Side chains at the interface of a minibinder and a PemK/MazF toxin

A tryptophan sits in a loop of our target, a PemK/MazF family toxin from a type II toxin-antitoxin system. It belongs to a binding site that mixes nonpolar helix surfaces with charged loop residues.

The target sequence is: MTSLSAGDVVWADFDPIRGSEQGGVRPAIVLTALEFHQVSAKAVVCPVTRNPGLWPTKIRLPETMKTQGFVLADQIRTLHRSERGFRFIEHAPDEVLADVRAIVGSILGISG

The starting binder, a helical protein of 64 residues, is: GESIAERAFRNLLETQKDLQEDLNEIISKNPGDKELIERAKSAFLAFAEEFSEEAKRYLEKRLS

Predicted structure:
Amino acid sequence: MTSLSAGDVVWADFDPIRGSEQGGVRPAIVLTALEFHQVSAKAVVCPVTRNPGLWPTKIRLPETMKTQGFVLADQIRTLHRSERGFRFIEHAPDEVLADVRAIVGSILGISG
Amino acid sequence: GESIAERAFRNLLETQKDLQEDLNEIISKNPGDKELIERAKSAFLAFAEEFSEEAKRYLEKRLS
Repeated sequence: MTSLSAGDVVWADFDPIRGSEQGGVRPAIVLTALEFHQVSAKAVVCPVTRNPGLWPTKIRLPETMKTQGFVLADQIRTLHRSERGFRFIEHAPDEVLADVRAIVGSILGISG
Repeated sequence: GESIAERAFRNLLETQKDLQEDLNEIISKNPGDKELIERAKSAFLAFAEEFSEEAKRYLEKRLS
């Protein structure tokens, strides 16, 4: 049984990567809800980086969080929680999750 | 090369495909467990709806 919920920030292993995406063990924000995690071993996440470079879809994490850096909404992935070594860090403010969902949804709407 | 927009779209499509395969696997591994199948379908639909509602609010905010 897992207690992870949407908006939680976890350590996760992103290797192997797809193309120019972020790799390695790094923080990630969880987009899937607790109910999803009770039926699936997976989670949908977006990675966090301290060095965003020229990523235009980055969302800066507020300074009040333990996790520092930028959420890369365009690098959304589905990861197996146990195989990727998920380890809880903190729960992000609701506004962070809402911003990530809005950017992801905007990409969907443009593609449309 | 692949643009940022193209990469984002590909990642979203791959996420949708992964989620559909995950749901299909849950159903195939738990035949006859109607409660689990219903819970799984509900959880996957609720997740998909979060993005639809957020996209709508985002566009409305930008256009107002």

Every structure and outcome here comes from computation rather than measurement. Each trial makes two replacements in the current lead, the best design so far.

Trial 1 makes Asp22→Glu in binder helix 1 and Arg39→Lys in helix 2. Asp22 hydrogen-bonds to target Ser40 and touches Lys42, while Arg39 rests on target Val39. In silico, the pair should leave affinity about the same. Glu22 adds a salt bridge to target Lys42 and Lys39 a hydrogen bond to target Gln38, so extra polar contacts need not mean a gain. The starting design stays.

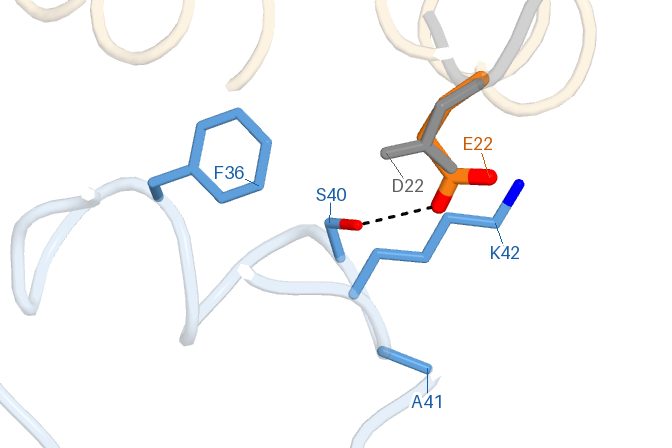
Asp22→Glu, with the old side chain gray, the new one orange, and target residues including Ser40 and Lys42 blue. Dashes in these pictures mark polar contacts in a single prediction; some don't hold up in repeat predictions, and the text doesn't count them.

Trial 2 combines Asp18→Glu and Leu23→Val in helix 1. Asp18 pairs with target Arg18 and touches Thr78, whereas Leu23 has no steady partner. Predicted binding is greatly weakened, and no reliable bound arrangement emerges. The longer acid may fit poorly, or valine may weaken the helix.

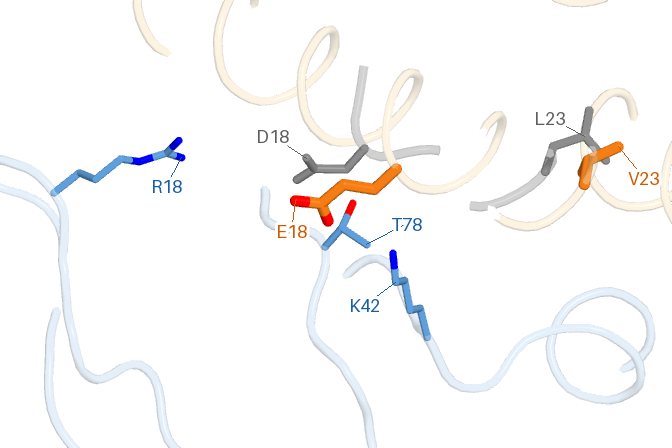
Asp18→Glu and Leu23→Val with target Arg18, Lys42 and Thr78.

Trial 3 tries Asp18→Pro with Phe9→Tyr, where the original ring lies against target Ser111. This variant is expected to associate far less readily, and its placement is uncertain. Proline, lacking a backbone hydrogen-bond donor, probably disrupts helix 1.

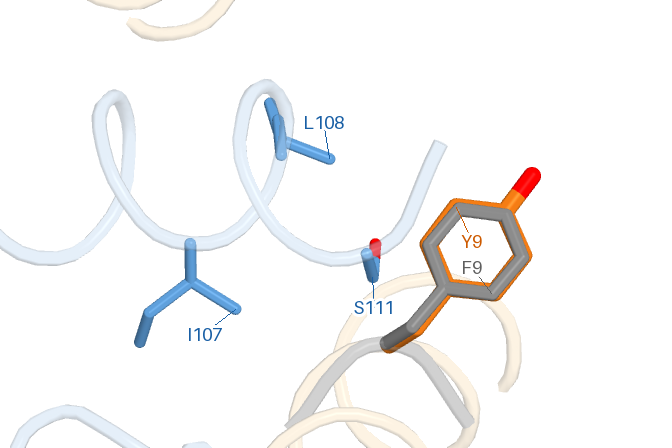
Phe9→Tyr with target Ile107, Leu108 and Ser111.

Trial 4 makes Leu19→Val and Asp22→Ser. Leu19 touches target Phe36 and Val44, and Asp22 bonds to target Ser40. Together they are a large predicted setback. There is no dependable model of the complex, but both side chains shorten and may fall short of their partners.

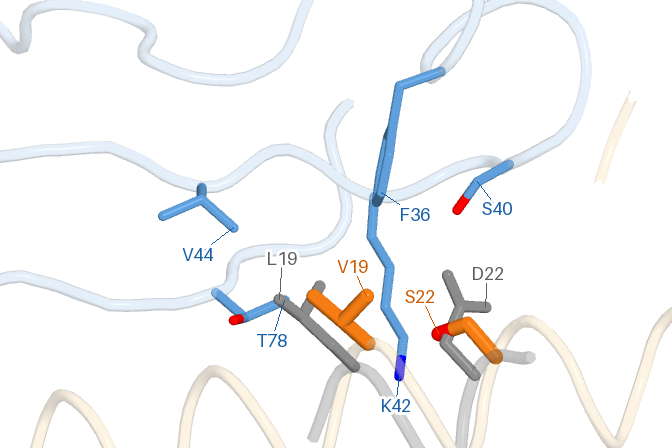
Leu19→Val and Asp22→Ser with target Phe36, Ser40, Lys42 and Val44.

Trial 5 repeats Asp22→Glu beside target Ser40 and Lys42, now with Ala5→Phe at a helix 1 position lacking steady contact. The pair is computed to stabilize the complex. Glu22 again bridges to target Lys42, and binder Arg7 gains contact with target Trp55. Phe5 finds no steady partner, so the contacts do not clearly explain the difference from trial 1. Both replacements enter the current lead.

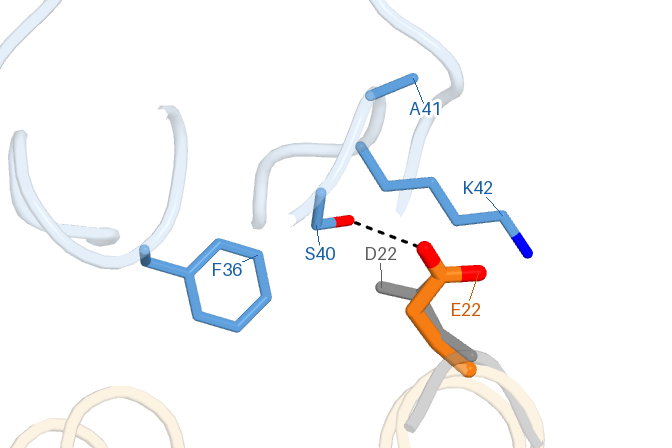
Asp22→Glu with target Phe36, Ser40 and Lys42.

Trial 6 makes Phe44→Leu in helix 2 and Tyr58→Phe in helix 3, which touch target Phe36 and Ser106 respectively. The prediction flags little change in affinity. Leu44 still meets Phe36, and Phe58 adds target Ala102 and Ile103. Both positions seem to tolerate these nonpolar substitutes, but neither is kept.

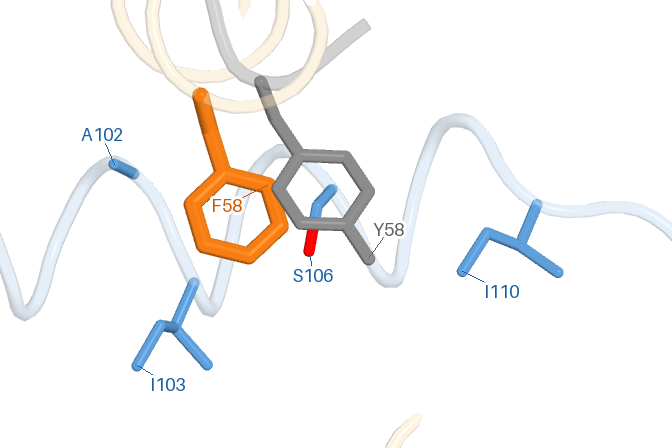
Tyr58→Phe with target Ala102, Ile103 and Ser106.

Trial 7 pairs Asn11→Trp with Glu50→Tyr. Asn11 in helix 1 hydrogen-bonds to the backbone of target Asp74, and Glu50 in helix 2 forms a salt bridge with target Arg101. In silico, affinity should fall sharply. Trp11 spreads over target Glu21, Gln75, Ile76 and Arg77, and Tyr50 leans on Arg101. Both polar bonds disappear, and the added bulk apparently cannot compensate.

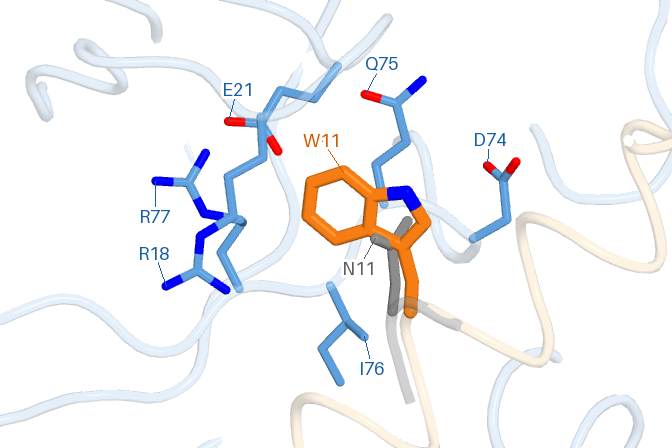
Asn11→Trp with target Glu21, Asp74, Gln75, Ile76 and Arg77.

Trial 8 alters the same salt bridge with Glu50→Leu and adds Ala55→Leu, where helix 3 meets target Gly105. Predicted binding is weaker than the current lead's. Leu50 touches target Arg101 without pairing its charge, and Leu55 meets target Leu108 instead of Gly105. The lost bridge or crowding could be responsible.

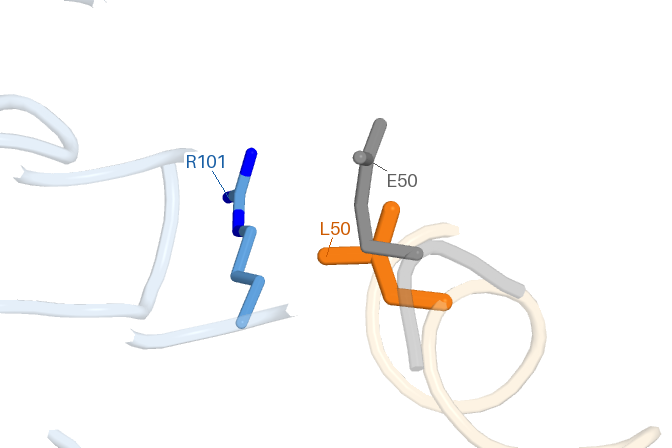
Glu50→Leu with target Arg101.

Trial 9 makes Glu22→Trp and Phe44→Ile. Glu22 bonds to target Ser40 and Lys42, and Phe44 meets target Phe36. The variant is expected to associate much less readily and cannot be placed reliably. Since leucine was tolerated at binder position 44, suspicion falls on losing the acid, although isoleucine's shape may also matter.

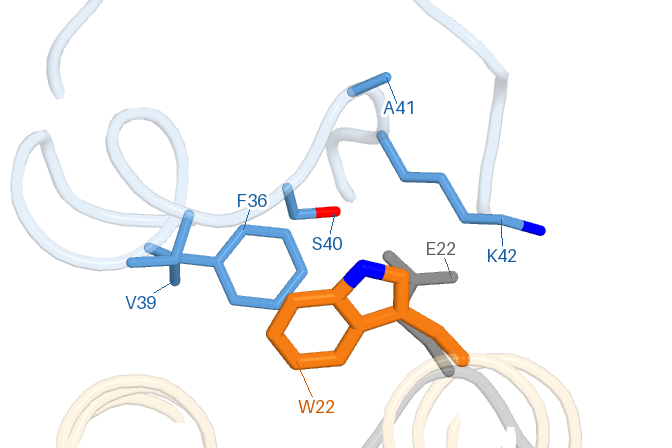
Glu22→Trp with target Phe36, Ser40 and Lys42.

Trial 10 combines Phe47→Trp and Arg57→Lys. Phe47 in helix 2 nestles against target Leu31, Thr32 and Val44, while Arg57 in helix 3 has no steady partner. The pair is a modelled setback. Trp47 keeps the same neighbors and Lys57 gains none, so the contacts leave this unexplained, though the larger ring may fit less comfortably.

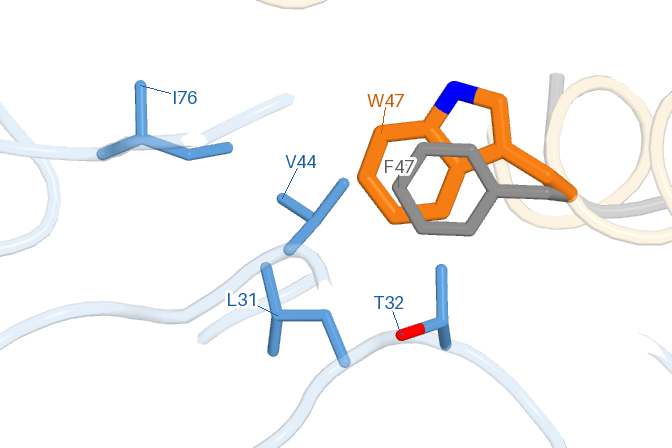
Phe47→Trp with target Leu31, Thr32 and Val44.

Trial 11 makes Ile4→Phe and Phe51→Ile. Ile4, early in helix 1, touches target Trp55 and Pro56, and Phe51 in helix 2 touches target Leu31, Arg101, Val104 and Leu108. The computed outcome is a more stable complex. Phe4 lies against target Trp55, Thr57 and Asp74, while Ile51 retains Arg101 and Val104. An aromatic partner plausibly suits the loop tryptophan, but either replacement could supply the gain. Both are carried forward.

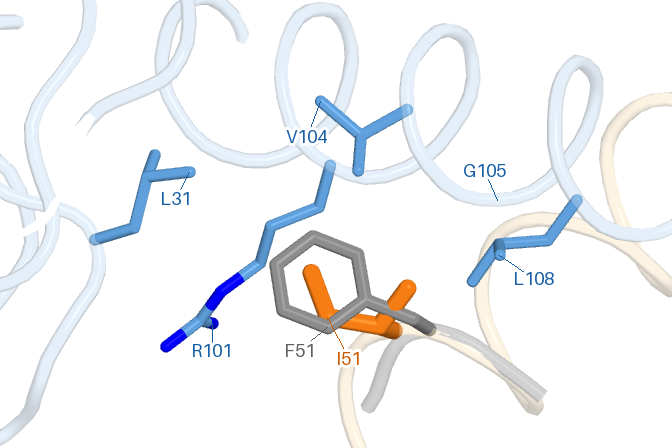
Phe51→Ile with target Leu31, Arg101, Val104 and Leu108.

Trial 12 introduces Phe47→Arg and Ile51→Ser, at positions that between them cover target Leu31, Val44 and Val104. The prediction flags a large affinity loss, with no trustworthy bound geometry. Charged or polar groups probably pay to shed water against this nonpolar surface and get little back.

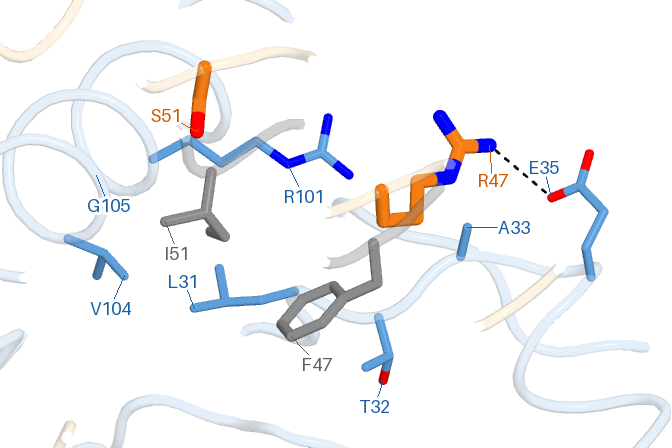
Phe47→Arg and Ile51→Ser with target Leu31, Thr32, Arg101 and Val104.

Trial 13 makes Ala40→Met and Ile51→Asp in helix 2. Ala40 touches target Val39, and Ile51 touches target Arg101 and Val104. In silico, affinity should drop steeply. The new contacts are uncertain, but burying an acid beside Val104 is likely costly even with Arg101 nearby, and methionine may crowd Val39.

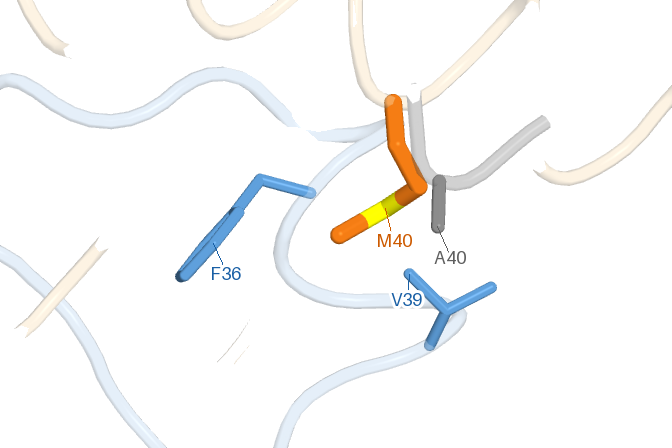
Ala40→Met with target Phe36 and Val39.

Trial 14 pairs Thr15→Asp in helix 1 with Ala43→Leu in helix 2. Thr15 rests on target Val44, and Ala43 on target Glu35 and Phe36. Predicted binding is far weaker, and the binder has no convincing placement. Charge beside valine and bulk in a tight space are both plausible causes.

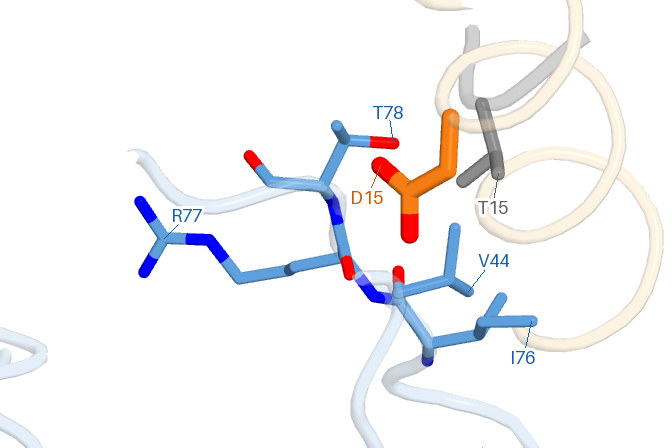
Thr15→Asp, laid onto the earlier design's pose, with target Val44, Ile76 and Thr78.

Trial 15 makes Asn11→Val and Leu19→Val. Asn11 bonds to the target Asp74 backbone, and Leu19 meets target Phe36 and Val44. This variant is expected to associate less readily. Both valines only graze the target, and binder Thr15 trades target Val44 for Ile76. Valine can neither supply asparagine's hydrogen bond nor match leucine's reach, which probably loosens the fit.

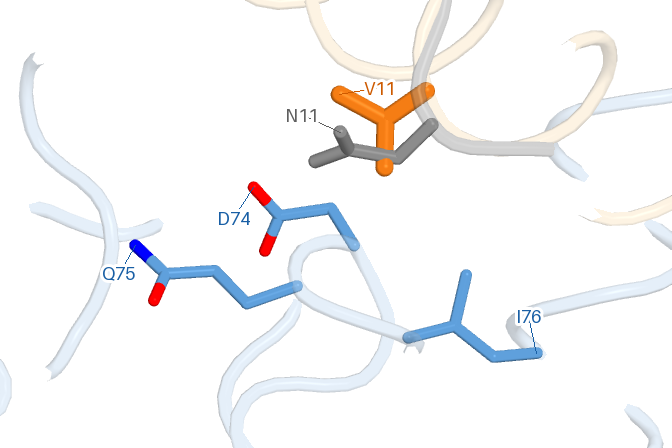
Asn11→Val with target Asp74, Gln75 and Ile76.

Trial 16 combines Phe4→Lys and Glu50→Asp. Phe4 touches target Trp55, Thr57 and Asp74, and Glu50 pairs with target Arg101. The change is a predicted setback. Lys4 keeps only Trp55, while Asp50 preserves the salt bridge. Reduced packing on the loop seems the likelier cause, though the shorter acid may contribute.

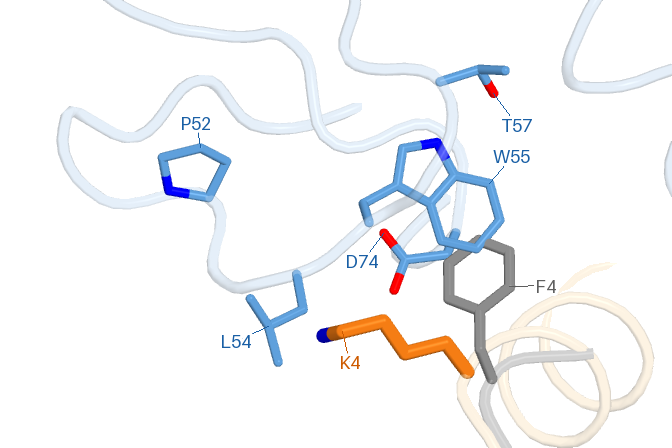
Phe4→Lys with target Trp55, Thr57 and Asp74.

Trial 17 makes Glu14→Arg and Gln16→Phe in helix 1. Neither old residue has a steady partner in the current lead, although Glu14 paired with target Arg18 at the start. The pair is computed to stabilize the complex greatly. Phe16 reaches target Leu108, binder Phe9 gains target Ile107 and Leu108, and binder Asp18 hydrogen-bonds to target Thr78, while binder Leu12 and Leu19 lose some contacts. Arg14 sits near the similarly charged target Arg18, normally a liability. New nonpolar packing is therefore the easier explanation, but neither replacement is tested alone. Both are kept.

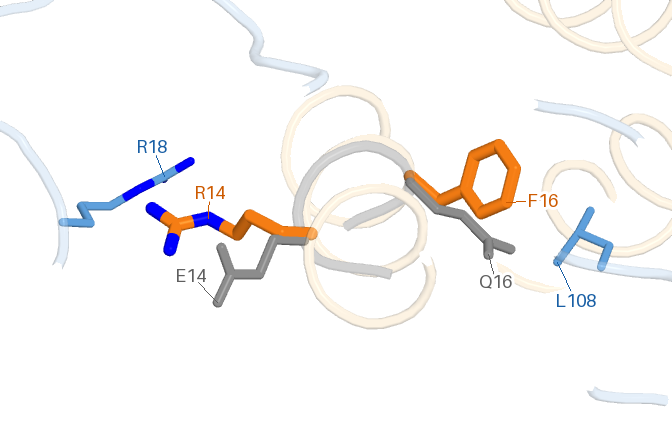
Glu14→Arg and Gln16→Phe with target Arg18 and Leu108.

Trial 18 makes Ala8→Tyr and Glu54→Val. Ala8 in helix 1 sits against target Asp74 and Ile107, and Glu54 in helix 3 against target Leu108. The prediction flags a large affinity loss. Tyr8 keeps the same neighbors and Val54 only brushes Leu108, but the binder shifts, losing contacts that include its hydrogen bond to target Thr78. The bulky ring may be levering helix 1 out of place.

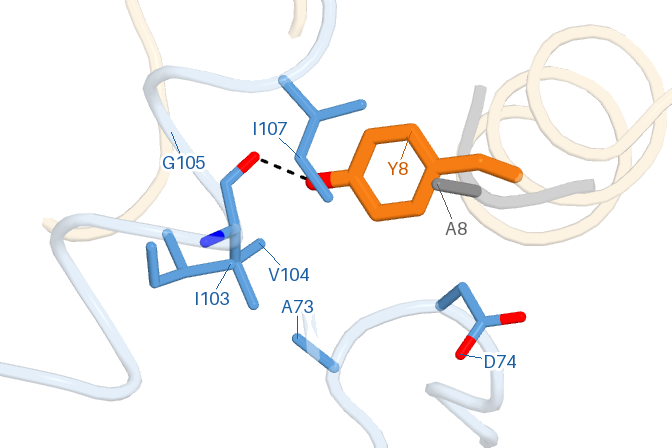
Ala8→Tyr with target Asp74, Val104 and Ile107.

The best design overall comes from trial 17 and is predicted to bind far better than the start. It carries Ile4→Phe, Ala5→Phe, Glu14→Arg, Gln16→Phe, Asp22→Glu and Phe51→Ile.

Its sequence is: GESFFERAFRNLLRTFKDLQEELNEIISKNPGDKELIERAKSAFLAFAEEISEEAKRYLEKRLS

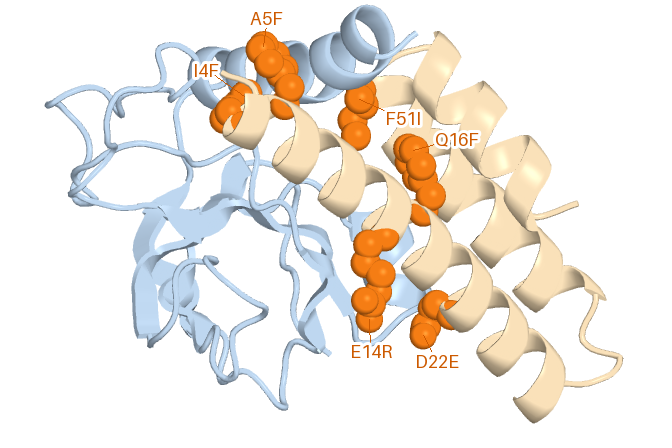
The final complex, with the target pale blue, the binder pale orange, and side chains that differ from the start as orange spheres.

Against this target, the predictions favor a broad nonpolar face. Binder phenylalanines serve at position 4 against target Trp55, at 9 and 16 around target Leu108, and at 47 against target Leu31 and Val44. Binder Leu12 and Ile51 cover target Val104, while Leu19 and a phenylalanine or leucine at 44 cover target Phe36. The favored polar links join binder Asn11 to the target Asp74 backbone, Asp18 to target Thr78, Glu22 to target Ser40 and Lys42, and Glu50 to target Arg101.

Because the replacements come in pairs, rules for single positions remain inferences. With that caution, the predictions favor keeping binder positions 8, 40, 43 and 55 small. They argue against charged or polar groups at 47 and 51, tryptophan at 47, an acid at 15, valine at 19, proline within helix 1, and trading the polar links for bulk.